Interviewer: What is the target, and where does the binder sit?

Designer: It is human melanoma-derived growth regulatory protein. The site is made mostly of loops, with a small contribution from strands.

Interviewer: The target sequence is: GPMPKLADRKLCADQECSHPISMAVALQDYMAPDCRFLTIHRGQVVYVFSKLKGRGRLFWGGSVQGDYYGDLAARLGYFPSSIVREDQTLKPGKVDVKTDKWDFYCQ

The starting minibinder, of 87 residues, is: NKLLEKVDKIVKKYKNFDDLTIRLFLLDYFLGDEEYEGEDEGIEPFTKEEIEAFKKDPKLREKIYRFVEEKYGIDMKPAKEIFERNQ

Predicted complex (target, then binder):
Amino acid sequence: GPMPKLADRKLCADQECSHPISMAVALQDYMAPDCRFLTIHRGQVVYVFSKLKGRGRLFWGGSVQGDYYGDLAARLGYFPSSIVREDQTLKPGKVDVKTDKWDFYCQ
Amino acid sequence: NKLLEKVDKIVKKYKNFDDLTIRLFLLDYFLGDEEYEGEDEGIEPFTKEEIEAFKKDPKLREKIYRFVEEKYGIDMKPAKEIFERNQ
């Protein structure tokens, strides 16, 4: 069946969600359950680009270091906020942005 | 118990996901403040009263966690920590 939307709104560092909010480190492994999510291994650095609001707020969006190409992430995906520790704020996520179909698109 | 039946349906639908993701999907149903929009077919939403009871009653939360642990073998101890952080 269709993949449910995780959230209607998110917090980002900019309106386009194109700059990371923070740099975090993974505290445990996470295997992506489908293409919307990000597979992460303990100890990897994760750049956080968005923090989901309301329903779905237990998930953040971002990319693993190595897939990040400056201001444009090569692969973005969602992961549980509970499995990372933010080590460095880069640009505070204070911009409230509406999610769209591309936030939850599966190729 | 009607509440446990709803919990059972949620976990059963997502049983092929890893334990962390199941915990998060289940908790997301309780931590939401608004009616869930439409794309999670076959899942009856919790009522406002059920959500409030879950948030206010630690014994109810323990009962739900134990139900999931016993039926599905999923350790729900991490769900307690996730819930506390996201209140």

How do they meet?

Designer: The binder's second helix lays Leu20, Leu24 and Phe25 across target Tyr30, Phe37, Leu58, Phe59 and Pro80. All structures and binding effects here are computed, and only experiments could confirm them.

Interviewer: How does the first candidate, L20E/Y36K, fare?

Designer: Predicted affinity decreases. Binder Leu20 rests on target Tyr30 and Pro80, and binder loop residue Tyr36 on target Arg55. The candidate has no reliable pose. Charge on a nonpolar patch, or lysine beside arginine, could be responsible.

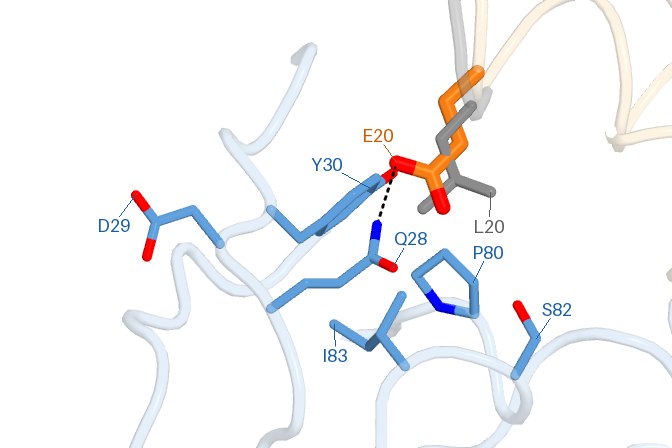
L20E near target Tyr30 and Pro80, with the old side chain gray, the new one orange and target residues blue. These views use one predicted model apiece and draw its polar contacts as dashes; the description keeps to bonds found in a majority of the models.

Interviewer: What about L27F/L31D/I82Y?

Designer: A predicted loss. In the binder's second helix, Leu27 grazes target Leu58 and Leu31 grazes target Arg57 and Leu58, while Ile82, in its fifth helix, lies against that same leucine. The new placement is uncertain, and the replacements' effects cannot be separated.

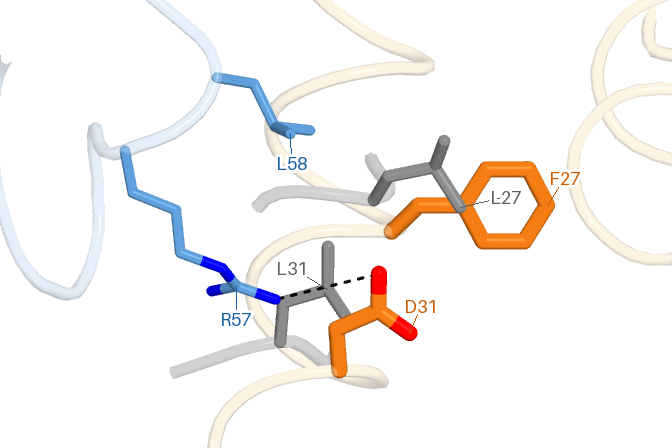
L31D and L27F beside target Arg57 and Leu58.

Interviewer: And I82A alone?

Designer: Predicted affinity falls, with no dependable pose. Alanine is probably too short to keep the nonpolar contact between the binder's fifth helix and target Leu58.

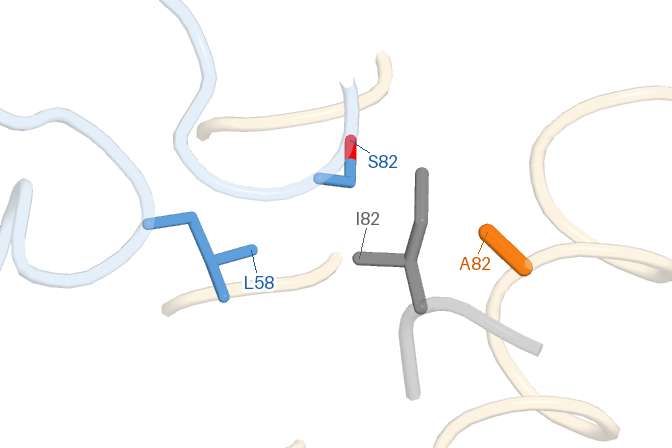
I82A with target Leu58 and Ser82.

Interviewer: What does N16G/D18N/Y29E do?

Designer: Predicted affinity increases, making this the running best. Binder loop residue Asp18 only brushes target Tyr30 and Met31, whereas Asn18 hydrogen-bonds to the Met31 backbone. Binder position 16 has no steady contact either way, and Glu29 just reaches target Arg55, where Tyr29 had no lasting partner. Asparagine's side chain can donate a hydrogen bond where aspartate's cannot, which may help, though its effect is not isolated.

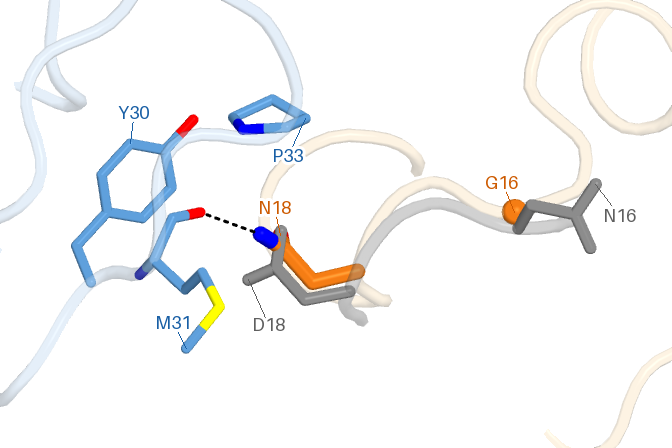
D18N and N16G, with target Tyr30, Met31 and Pro33.

Interviewer: What comes of D19P/R23A?

Designer: It brings a predicted gain, and both replacements carry forward. Neither position in the second helix steadily touches the target, before or after. Target Leu58 gains contact with binder Leu27 and loses it with binder Leu31 and Ile82, which doesn't clearly explain the result. Proline may stabilize the start of the helix.

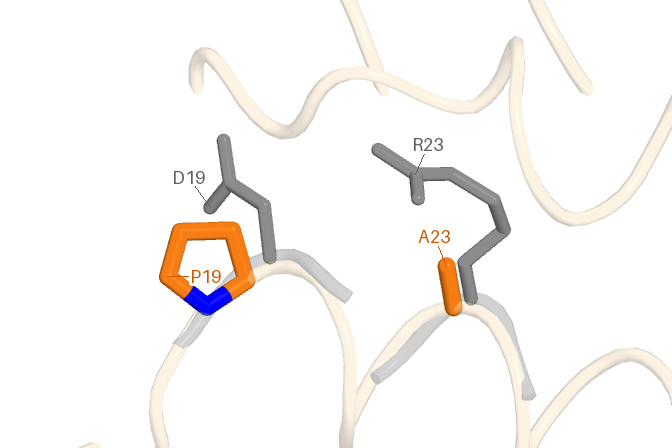
D19P and R23A, with no target residue close enough to draw.

Interviewer: How about F25W/G32Y/D33W?

Designer: Predicted affinity decreases sharply. Binder Phe25 nestles against target Leu6, Phe37 and Phe59. In the following binder loop, the Gly32 backbone hydrogen-bonds to target Arg57, and Asp33 lies along target Gly54 and Arg55, bonding to the latter's backbone. The candidate cannot be placed reliably, perhaps because the larger rings crowd these spots.

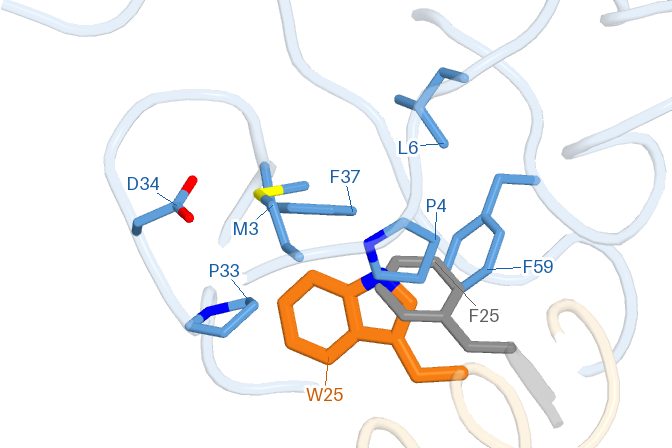
F25W with target Leu6, Pro33, Phe37 and Phe59.

Interviewer: What happens with E29Y, restoring the original residue?

Designer: Predicted affinity increases, and this becomes the running best. Binder Glu29, in the second helix, by now forms a salt bridge with target Arg55. Tyr29 both hydrogen-bonds to that arginine and lies against it, so a broad ring with a polar tip seems to suit it better than charge alone.

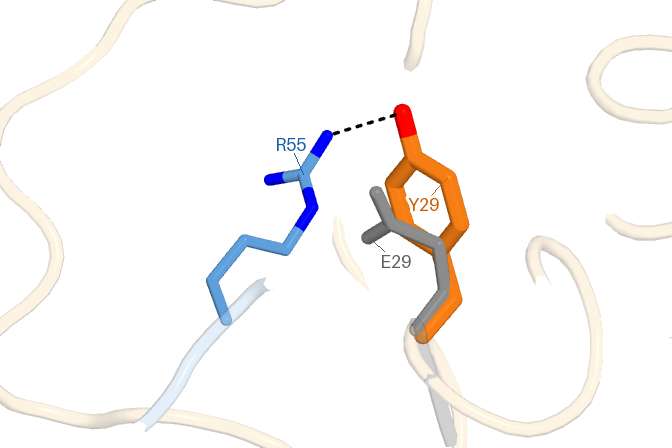
E29Y beside target Arg55.

Interviewer: And Y14T/T21F/Y29E?

Designer: A large predicted loss, with no trustworthy pose. Binder Tyr14, in the first helix, only skims target Arg55, but Thr21, in the second, hydrogen-bonds to target Tyr30 and touches Pro33. Phenylalanine removes that hydroxyl and adds bulk, which may compound the cost of giving up binder Tyr29.

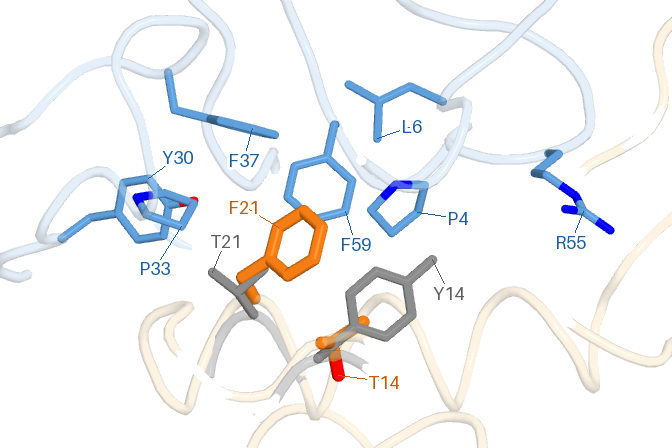
T21F and Y14T, with target Tyr30, Pro33 and Arg55.

Interviewer: Where does N18K/E35G/N86S land?

Designer: Far below the running best in predicted affinity. Binder loop residue Glu35 hardly reaches target Asp8, and Asn86 in the fifth helix has no steady partner. Losing the bond from binder Asn18 to target Met31 is therefore a plausible cause, but the new pose is too uncertain to tell.

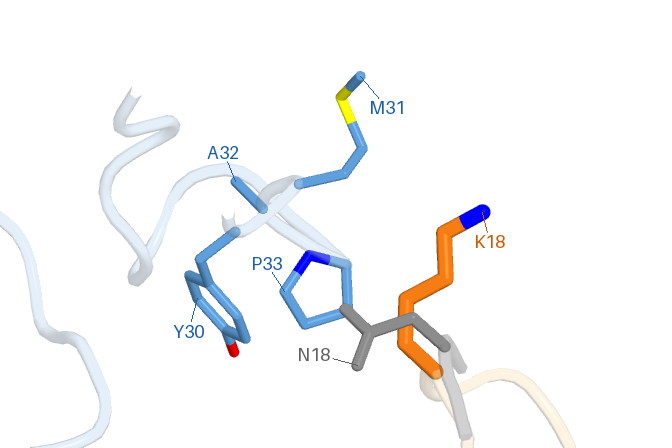
N18K near target Tyr30, Met31 and Pro33.

Interviewer: What does T21V/L31Q/D40K give?

Designer: Predicted affinity drops steeply, and the binder shifts. Its Val21 touches target Phe37, lacking the hydroxyl with which threonine bonds to target Tyr30. Binder Gln31 loses leucine's contact with target Arg57, and loop residue Lys40 loses aspartate's salt bridge to target Arg55. Any of these could contribute.

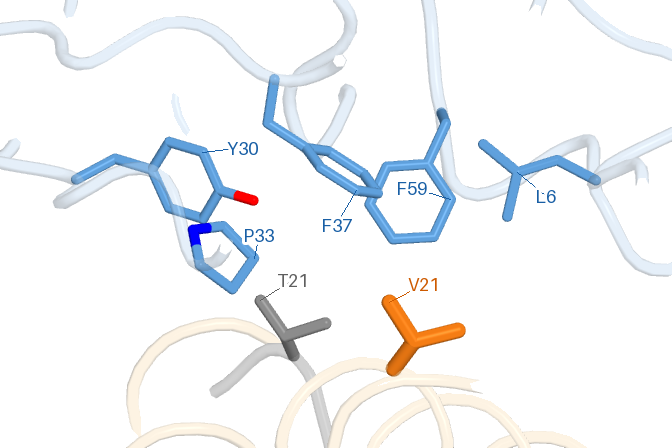
T21V with target Tyr30, Pro33 and Phe37.

Interviewer: How does N18A/Y29D compare?

Designer: It suffers a large predicted loss, and its placement is unresolved. Alanine cannot make binder Asn18's side-chain bond to target Met31, and aspartate lacks the ring that binder Tyr29 lays against target Arg55. Both may matter.

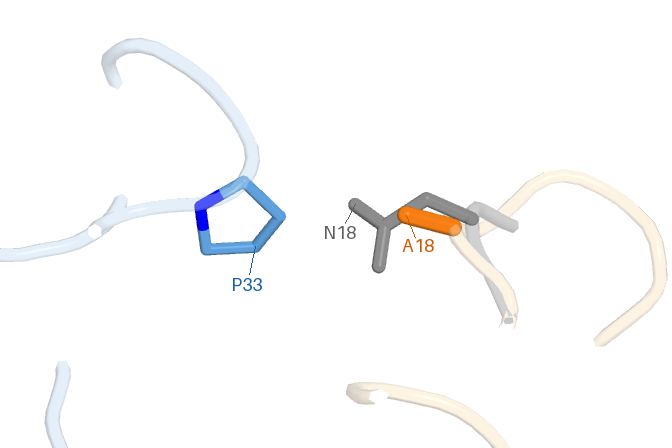
N18A near target Pro33, with the old binder laid onto the new pose.

Interviewer: And N18I/E35D?

Designer: Predicted affinity decreases greatly, again without a reliable pose. Binder position 35, at the fringe of target Asp8, keeps its charge, while isoleucine removes the amide that bonds to target Met31. That points toward binder Asn18 again, without isolating it.

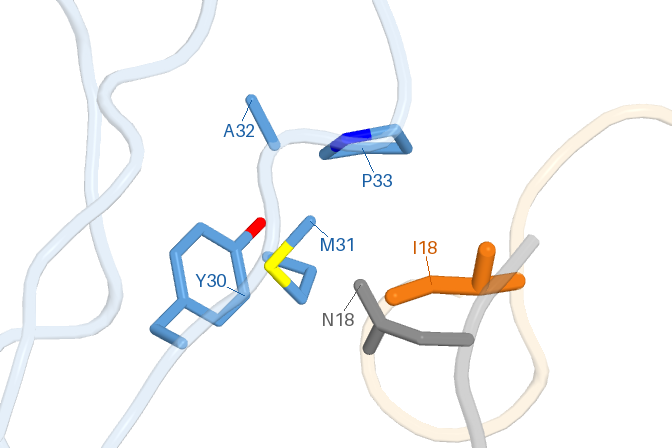
N18I beside target Tyr30, Met31 and Pro33.

Interviewer: What about D28Q/L31W?

Designer: The predicted loss is large. Binder Asp28, in the second helix, touches target Arg55, hydrogen-bonds to the Gly56 backbone and forms a salt bridge with Arg57. Gln28 merely rests on target Arg55 and Phe59. Binder Trp31 reaches target Leu58 as well as Arg57, but binder Gly32 loses its bond to that arginine. Added surface apparently doesn't repay the lost polar contacts.

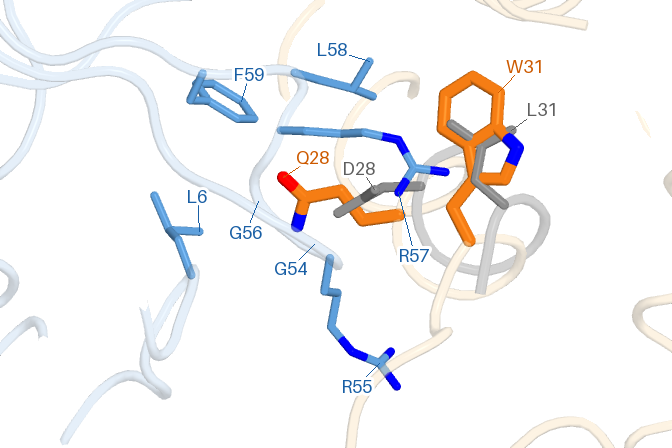
D28Q and L31W, with target Arg55, Gly56, Arg57, Leu58 and Phe59.

Interviewer: What does G32W do alone?

Designer: Predicted affinity falls a long way, and no pose is convincing. Glycine may let the binder loop adopt the shape that presents its backbone to target Arg57, a shape tryptophan would resist.

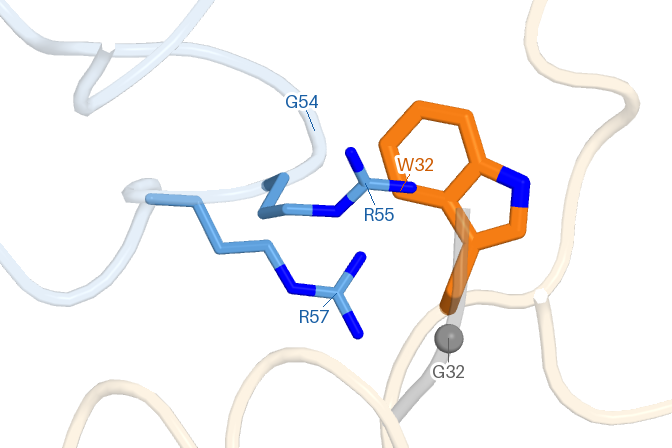
G32W near target Gly54, Arg55 and Arg57.

Interviewer: And K59E?

Designer: Predicted affinity is essentially unchanged, so the running best keeps lysine. Neither residue, in the binder's fourth helix, steadily meets the target. Elsewhere binder Asp28 gains a salt bridge to target Arg55 and binder Glu37 nears the like-charged target Asp8, with no evident net effect.

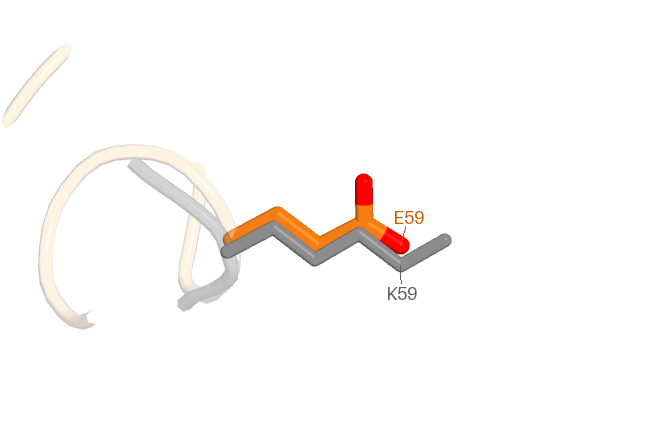
K59E, with no target residue near enough to draw.

Interviewer: How does F17R/D28E fare?

Designer: There is a heavy predicted loss, and the pose is doubtful. Binder loop residue Phe17 covers target Pro33, a nonpolar contact that arginine may suit poorly. Glutamate keeps binder Asp28's charge, but its extra length could misalign the bonds to target Gly56 and Arg57.

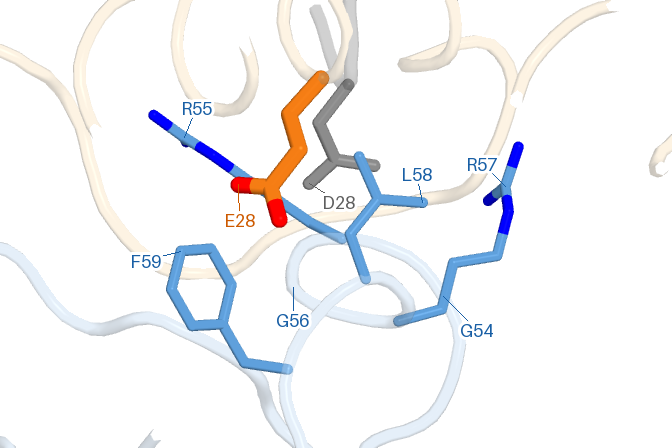
D28E with target Arg55, Gly56 and Arg57.

Interviewer: What happens with G32E?

Designer: Predicted affinity decreases sharply. Binder Glu32 makes a salt bridge with target Arg55 in place of glycine's backbone bond to Arg57, while binder Leu20, Thr21 and Asp33 lose contact with target Pro80, Pro33 and Gly54, respectively. Even a complementary side chain here seems to disturb the wider fit.

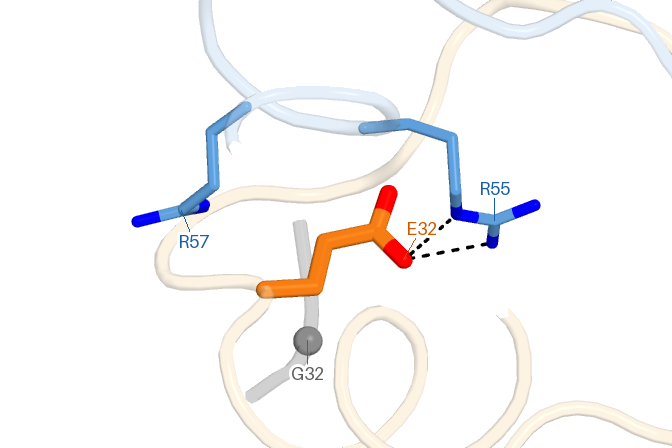
G32E beside target Arg55 and Arg57.

Interviewer: And I82Y alone?

Designer: A predicted loss. Binder Ile82 now touches target Ser82, whereas Tyr82 leans on target Leu58. Binder Leu27 loses its contact with that leucine, and binder Tyr29 no longer lies against target Arg55. The ring may displace useful contacts.

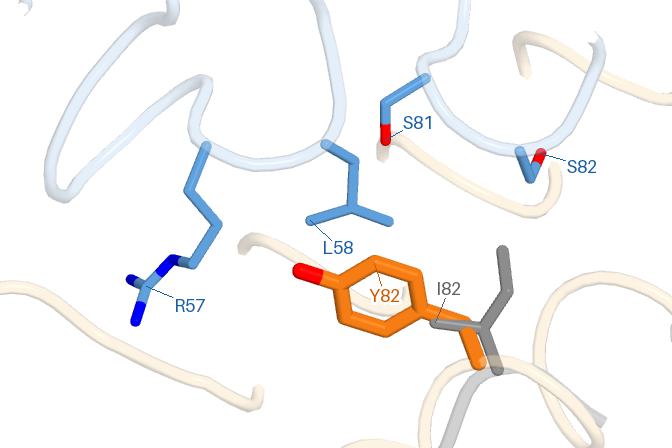
I82Y with target Arg57, Leu58 and Ser82.

Interviewer: Which design is best overall?

Designer: The one carrying N16G/D18N/D19P/R23A, with Tyr29 restored. It shows a large predicted gain over the start, and its interface is modelled with confidence. Its sequence is: NKLLEKVDKIVKKYKGFNPLTIALFLLDYFLGDEEYEGEDEGIEPFTKEEIEAFKKDPKLREKIYRFVEEKYGIDMKPAKEIFERNQ

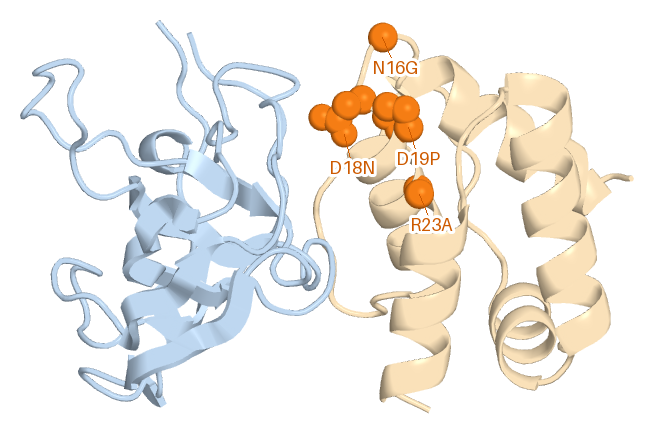
The final complex, with the target pale blue, the binder pale orange and side chains that differ from the start as orange spheres.

Interviewer: So what does this target want from a binder?

Designer: The predictions favor a nonpolar helix face, binder Leu20, Leu24, Phe25 and Leu27, over target Tyr30, Phe37, Leu58, Phe59 and Pro80. At one edge, binder Phe17 covers target Pro33, while the small polar Asn18 and Thr21 bond to target Met31 and Tyr30. At the other, the target loop bearing Arg55 and Arg57 is met by binder Asp28, Asp33 and Asp40 and the rings of Tyr29 and Tyr36.

Single replacements give the clearest support to tyrosine over glutamate at binder position 29, glycine at 32, and isoleucine over alanine or tyrosine at 82. Less certainly, since those replacements come in groups, the predictions disfavor adding charge or bulk to the nonpolar face and disturbing the hydrogen-bonding side chains at binder positions 18, 21 and 28.